Mutations in an antibody Fv designed against ribosomal protein bS6

The target was bS6, a protein of the small subunit of the bacterial ribosome. The site comprised one face of its β-sheet, an adjoining loop and part of its C-terminal region. All structures and binding outcomes described here came from computational prediction, and none was measured.

Target sequence: MPLYEHVMIARQDLSNTQAEGLIEHFGTVLSDNGGKLVDHEYWGVKTMAYKINKNRKGHYAFLRSDAPAPAVHEMERLMRLHDDVMRVLTIKVDEHAELPSVQMQKREERGDRRERR

Starting Fv: VH: QVQLQQPGAELVKPGASVKMSCKASGYIGLTTAFTWVKQRPGQGLEWIGDIFPRIGMVNYNEKFKSKATLTVDTSSSTAYMQLRSLTSEDSAVYYCARSEVVGPRGELAIDYWGQGTSVTVSS VL: DIVLTQSPVSLAVSLGQRATISCRASESVYSSGYNYLYWYQQKPGQAPKLLIYRASNLASGIPARFSGSGSRTDFTLTIHPVEADDVATYYCQQSNKLPYTFGGGTKLEIK

Heavy- and light-chain residues carry the prefixes H: and L:, target residues carry none, and numbering is sequential along each chain. Initially, CDR-H1 and CDR-H2 covered the sheet around Val7, Trp43 and Tyr60, while CDR-H2 also hydrogen-bonded to the backbone of Thr47 and Ala49. Each variant was built from and compared with the best design so far, called the reference.

The first variant combined H:Met57Ile with L:Asn57His. The methionine, in CDR-H2, had packed against Trp43, Lys46 and Tyr60, whereas the CDR-L2 asparagine had no lasting contact. Computed binding went up, and the variant became the reference. In a shifted pose, the isoleucine kept the same partners and the histidine stayed off the target. A stiffer, branched side chain may suit this aromatic patch, although the mutations were not separated here.

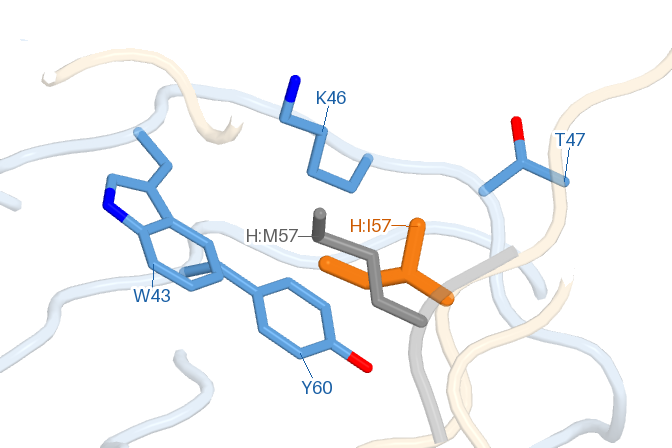
H:Met57Ile beside Trp43, Lys46, Thr47 and Tyr60, with the old side chain gray, the new one orange and target residues blue. Here and below, any dashes link polar atoms that lie close in one sampled model; the text goes by what most predictions agree on, which may be fewer bonds.

H:Ile55Tyr was paired with H:Gly103Pro. The isoleucine had rested on Val7, Trp43, Tyr60 and Leu89, with a backbone hydrogen bond to Tyr60, and the CDR-H3 glycine had grazed Glu41, Trp43 and Pro100. This variant was expected to be a much weaker binder and was discarded. It could not be placed reliably on the target. Tyrosine may have crowded the hydrophobic patch, or proline may have distorted the loop.

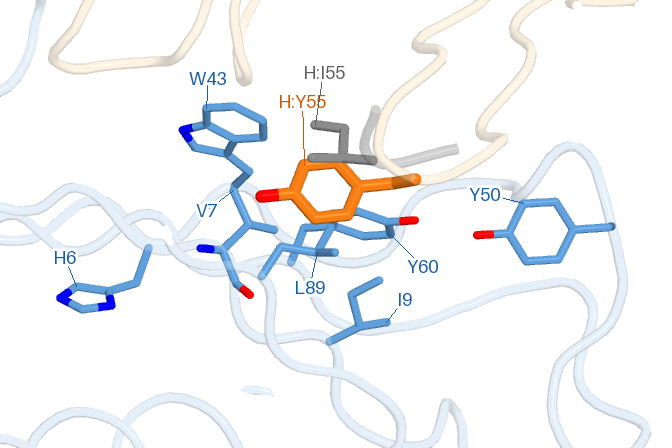
H:Ile55Tyr superimposed on the reference pose, near Val7, Trp43, Tyr60 and Leu89.

H:Arg54Met changed a CDR-H2 residue that had lightly touched Leu89 and Ile91. The variant came out far ahead in the prediction and became the reference. The pose shifted, and the methionine only brushed Leu89, so new contacts did not explain the gain. Removing a charge that is costly to desolvate beside a hydrophobic surface may have helped the loop settle.

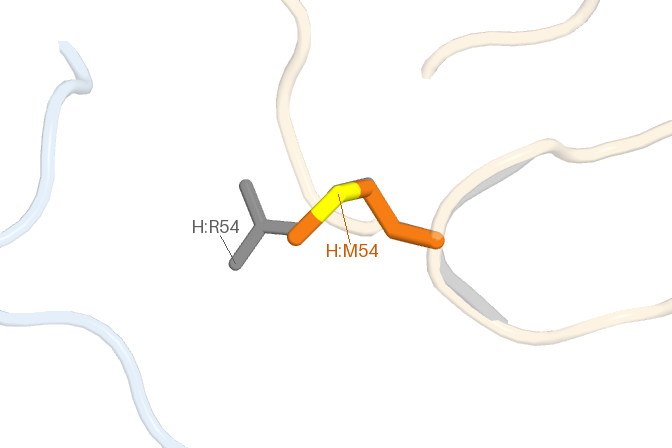
H:Arg54Met in superimposed models, with no target residue close enough to be drawn.

H:Leu30Thr and H:Gly56Tyr were introduced together. The CDR-H1 leucine had spanned Glu5, His6, Val7 and Ile91, and the CDR-H2 glycine had formed a backbone-to-backbone hydrogen bond with Ala49. Computed binding fell sharply, and neither mutation was kept. In the shifted pose, threonine reached only Val7, while tyrosine retained the bond and added packing on Tyr50. Lost hydrophobic coverage of the sheet was a plausible cause, though the bulky tyrosine could have contributed.

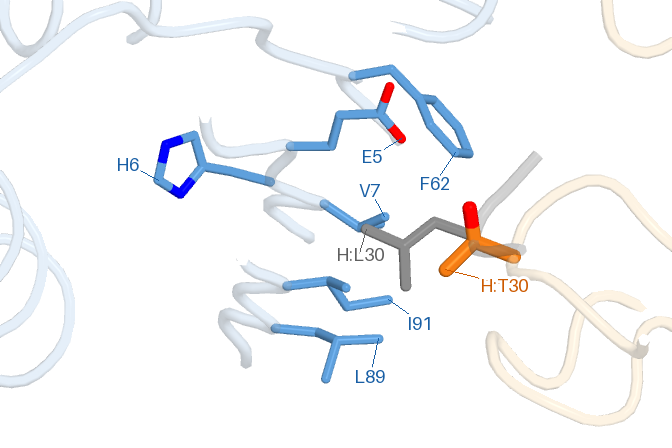
H:Leu30Thr with Glu5, His6, Val7, Phe62, Leu89 and Ile91.

The next variant carried H:Tyr27Arg and H:Arg105Leu. The CDR-H1 tyrosine had skimmed Glu5, Ile91 and Arg114, and the CDR-H3 arginine had made a backbone hydrogen bond with Lys46. The pair came out far behind in the prediction and was dropped. The Fv adopted a different pose, with the new arginine barely reaching Ile52. The leucine packed on Tyr4, Ala69, Val72 and His73 and made backbone hydrogen bonds with Glu76 and Lys92. These contacts evidently did not compensate for the original arrangement, whose loss could have stemmed from either mutation.

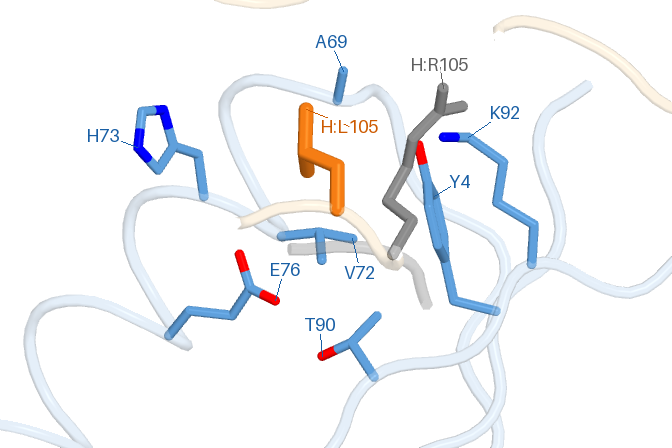
H:Arg105Leu in superimposed models, with Tyr4, Ala69, Val72, His73, Glu76 and Lys92.

H:Ile55Leu exchanged one isomer for another at a position that now packed on Val7, Trp43 and Tyr60. The variant was expected to be a weaker binder, so isoleucine stayed. Leucine kept the backbone hydrogen bond to Tyr60 but no longer packed on it, and as the pose shifted, H:Leu30 lost Val7. Since size and hydrophobicity were essentially unchanged, the β-branched shape of isoleucine probably fitted the sheet better.

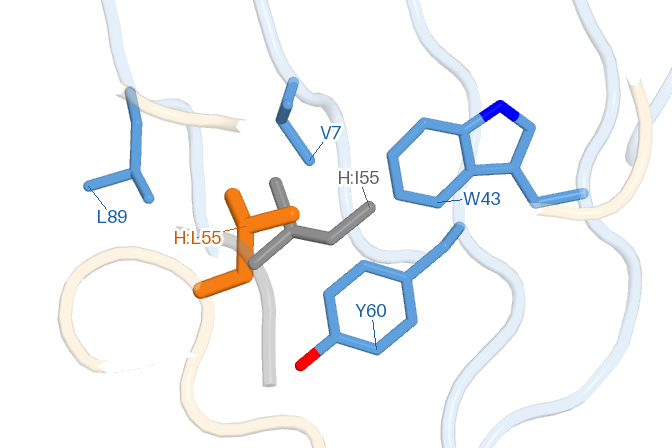
H:Ile55Leu among Val7, Trp43, Tyr60 and Leu89.

H:Glu100Thr accompanied the reversion L:His57Asn. The CDR-H3 glutamate had formed a salt bridge with Arg114, and the histidine had no persistent partner. Computed binding was about level, and the reference stood. The pose shifted, threonine merely grazed Pro100, and asparagine remained off the target. The salt bridge thus appeared dispensable, and the earlier gain seemed more likely to have come from H:Met57Ile than from the histidine.

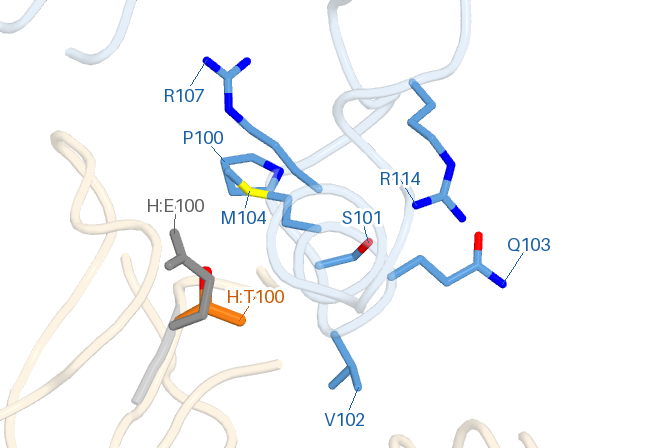
H:Glu100Thr with Pro100, Ser101, Met104 and Arg114.

L:Ser60Gly removed a small CDR-L2 side chain that had no regular contact with the target. The prediction put the variant roughly even with the reference, which was retained. Glycine made no lasting contact either, consistent with a position outside the interface.

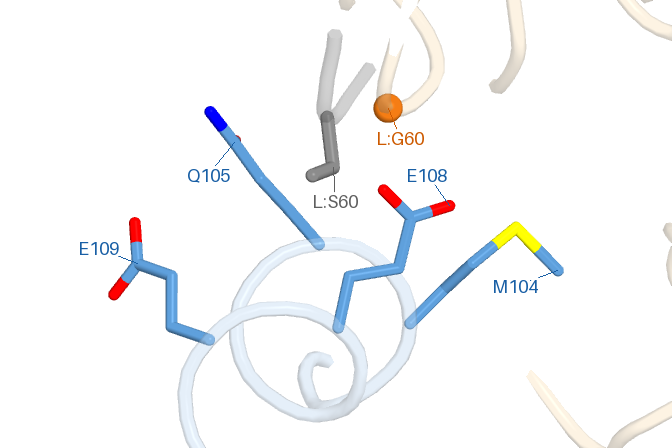
L:Ser60Gly with Met104, Gln105, Glu108 and Glu109.

H:Tyr27Phe was combined with H:Gly56Glu, altering the tyrosine that skimmed Glu5, Ile91 and Arg114 and the glycine bonded to Ala49. Computed binding went down steeply, and the variant was set aside. Phenylalanine had no steady contact, while glutamate kept the backbone bond, packed on Tyr50 and formed a salt bridge with Arg87. The contacts did not readily explain the loss. Partly burying a carboxylate may have cost more than the bridge returned, but the mutations were not tested separately.

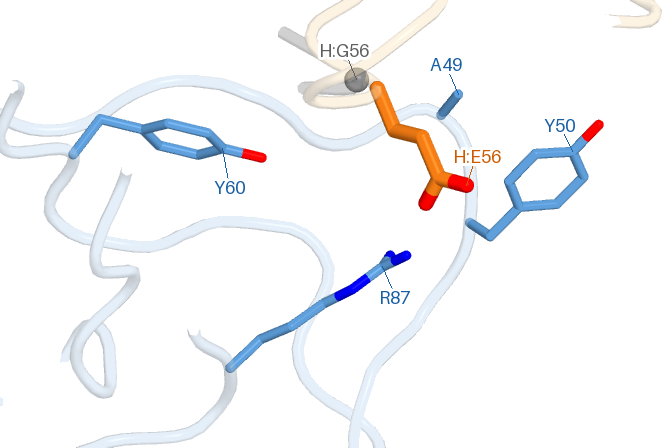
H:Gly56Glu beside Ala49, Tyr50, Tyr60 and Arg87.

H:Gly103Lys placed a long, charged side chain where glycine had lightly touched Glu41 and Trp43. Expected to be a far weaker binder, this variant was not carried forward. The pose shifted, and lysine only brushed Glu95. CDR-H3 may need the small size or backbone freedom of glycine here, which would also fit the earlier result with proline.

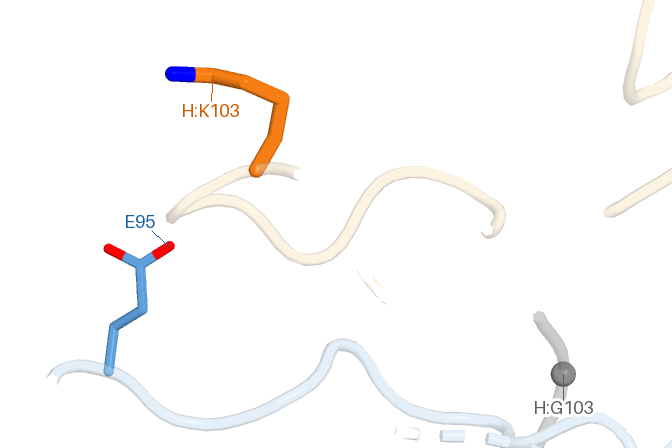
H:Gly103Lys in superimposed models, with Glu95.

H:Ile57His was made together with H:Pro104Trp. The isoleucine had packed on Trp43, Lys46 and Tyr60, and the CDR-H3 proline had grazed Glu41, Tyr42 and Trp43. In the prediction the variant fell far behind, leaving the reference in place. No dependable pose emerged. A polar ring in the hydrophobic patch, or a bulky residue replacing a loop-shaping proline, could each have been responsible.

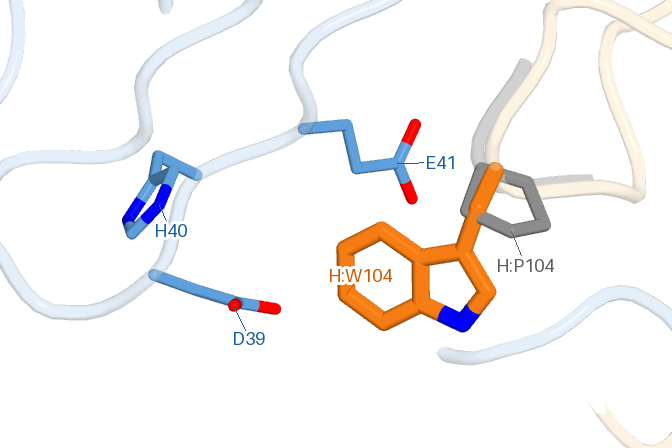
H:Pro104Trp superimposed on the reference pose, near Asp39, His40 and Glu41.

H:Ile57Val shortened that same isoleucine by one carbon, while L:Arg54Val replaced a CDR-L2 arginine that had brushed Pro100 and Ser101. Computed binding dropped markedly, and both mutations were discarded. H:Val57 kept Lys46 and Tyr60 but lost Trp43, on which H:Phe52 now packed, and L:Val54 had no steady partner. Valine was probably too short to cover the heavy-chain patch, although a light-chain contribution could not be excluded.

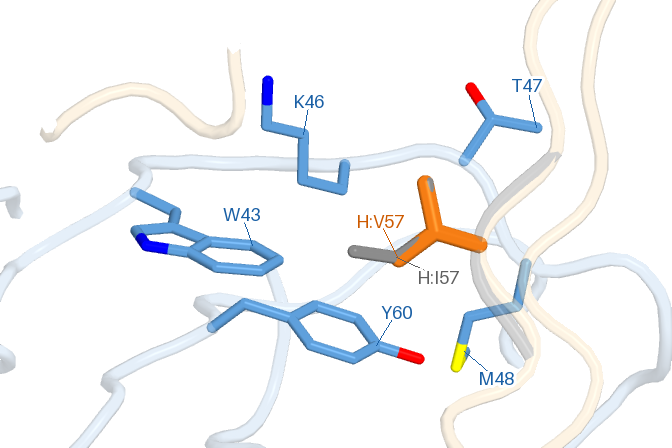
H:Ile57Val with Trp43, Lys46, Thr47, Met48 and Tyr60.

H:Gly56Val and L:Tyr34Leu altered the glycine bonded to Ala49 and a CDR-L1 tyrosine at the fringe of Leu99. The variant was expected to bind about as well as the reference and was not adopted. Valine preserved the backbone bond and packed on Met48, Ala49 and Tyr50, while leucine grazed Pro100 and Gln105. Glycine therefore seemed not to be essential, but the extra packing brought no net benefit in this pairing.

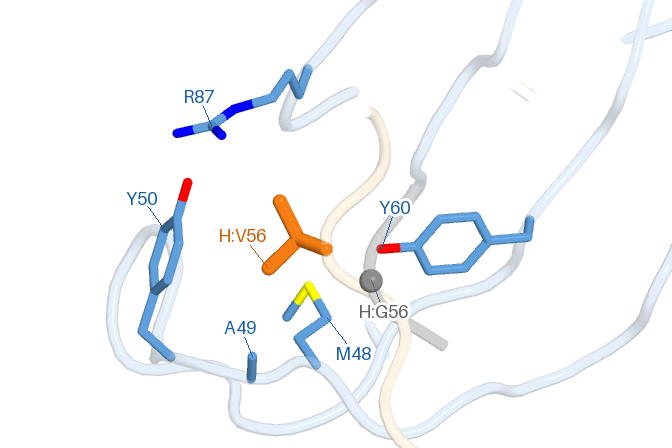
H:Gly56Val beside Met48, Ala49, Tyr50, Tyr60 and Arg87.

H:Glu100Asp kept the charge but shortened the side chain that paired with Arg114. Computed binding hardly moved, and glutamate was retained. In a shifted pose, aspartate had no consistent target contact. As with threonine, losing the bridge cost little, perhaps because water competes well for such a charge pair near the target's terminus.

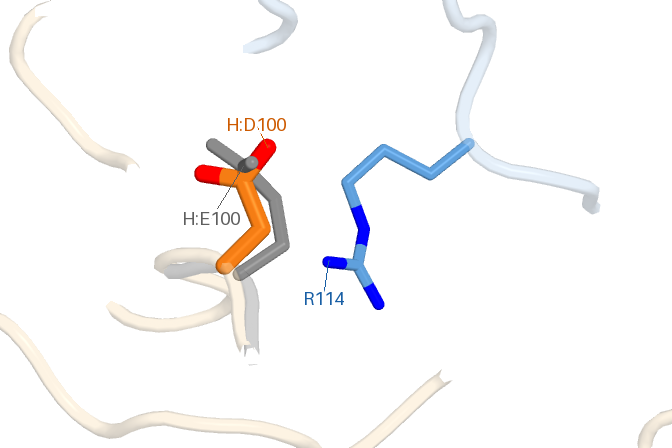
H:Glu100Asp in superimposed models, with Arg114.

L:Tyr53Leu changed a framework residue that had packed on Met104. It came out neither clearly ahead nor behind in the prediction, so the reference was unchanged. The pose shifted, leucine barely reached Pro100, and H:Glu100 gained packing on Leu99. This edge of the interface seemed able to trade one contact for another.

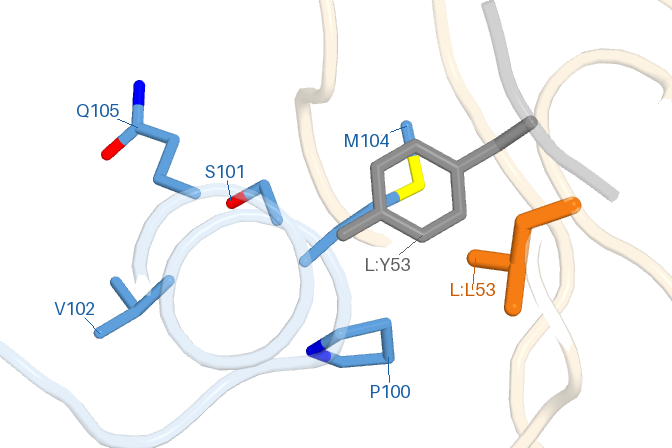
L:Tyr53Leu with Pro100, Ser101, Val102, Met104 and Gln105.

H:Tyr27Asn was paired with L:Arg54Tyr. The tyrosine had lightly touched Glu5, Ile91 and Arg114, and the arginine had brushed Pro100 and Ser101. Computed binding stayed about the same, and the variant was not kept. The pose shifted, with asparagine off the target and the new tyrosine grazing Pro100. Neither original side chain appeared essential, suggesting that the earlier losses involving these positions owed more to the accompanying mutations, though the particular replacements may have mattered.

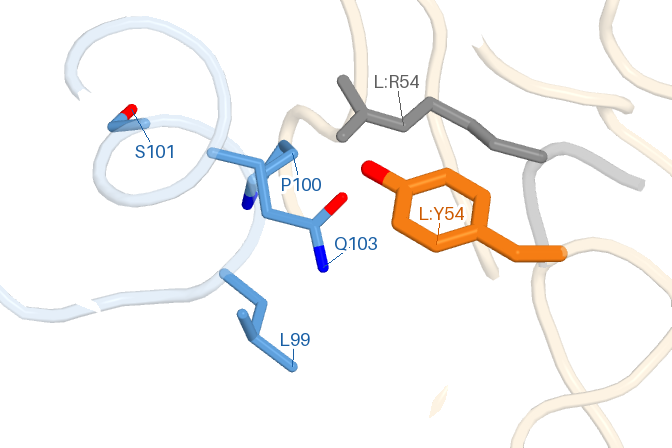
L:Arg54Tyr with Leu99, Pro100, Ser101 and Gln103.

The best design overall carried H:Arg54Met, H:Met57Ile and L:Asn57His. It was expected to be a much stronger binder than the starting Fv, and its interface was modelled with confidence.

Final Fv: VH: QVQLQQPGAELVKPGASVKMSCKASGYIGLTTAFTWVKQRPGQGLEWIGDIFPMIGIVNYNEKFKSKATLTVDTSSSTAYMQLRSLTSEDSAVYYCARSEVVGPRGELAIDYWGQGTSVTVSS VL: DIVLTQSPVSLAVSLGQRATISCRASESVYSSGYNYLYWYQQKPGQAPKLLIYRASHLASGIPARFSGSGSRTDFTLTIHPVEADDVATYYCQQSNKLPYTFGGGTKLEIK

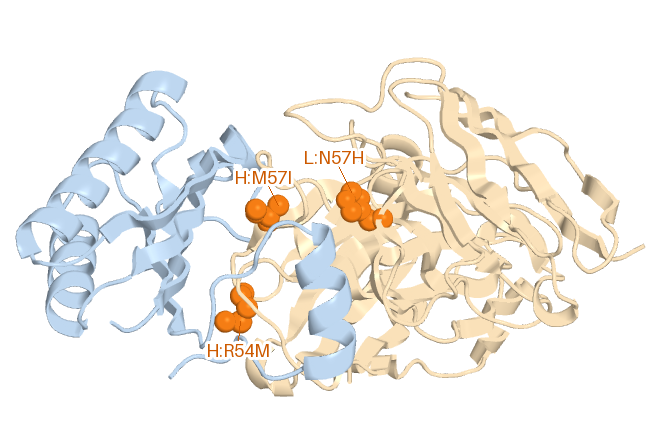
The final complex, with the target pale blue, the binder pale orange and side chains that differ from the start as orange spheres.

The predictions favored a binder that covered the target's sheet with closely fitting aliphatic side chains. H:Ile55 and H:Ile57 met Trp43 and Tyr60 and H:Leu30 spanned Glu5 to Val7 and Ile91, supported by H:Thr31 and H:Val101 on Trp43. Backbone hydrogen bonds from H:Gly56 and H:Val58 to Ala49 and Thr47 held the neighboring edge. Uncharged methionine was preferred to arginine at H:54, and glycine to lysine at H:103. The Arg114 salt bridge and the light-chain contacts tested appeared to matter little.

The predictions argued against reshaping H:Ile55, even to leucine. With less certainty, because these mutations came in pairs, they also disfavored shortening H:Leu30 or H:Ile57, placing histidine at H:57, adding a bulky or acidic residue at H:56, and replacing H:Pro104 or H:Arg105. Additional contacts alone did not reliably raise computed binding.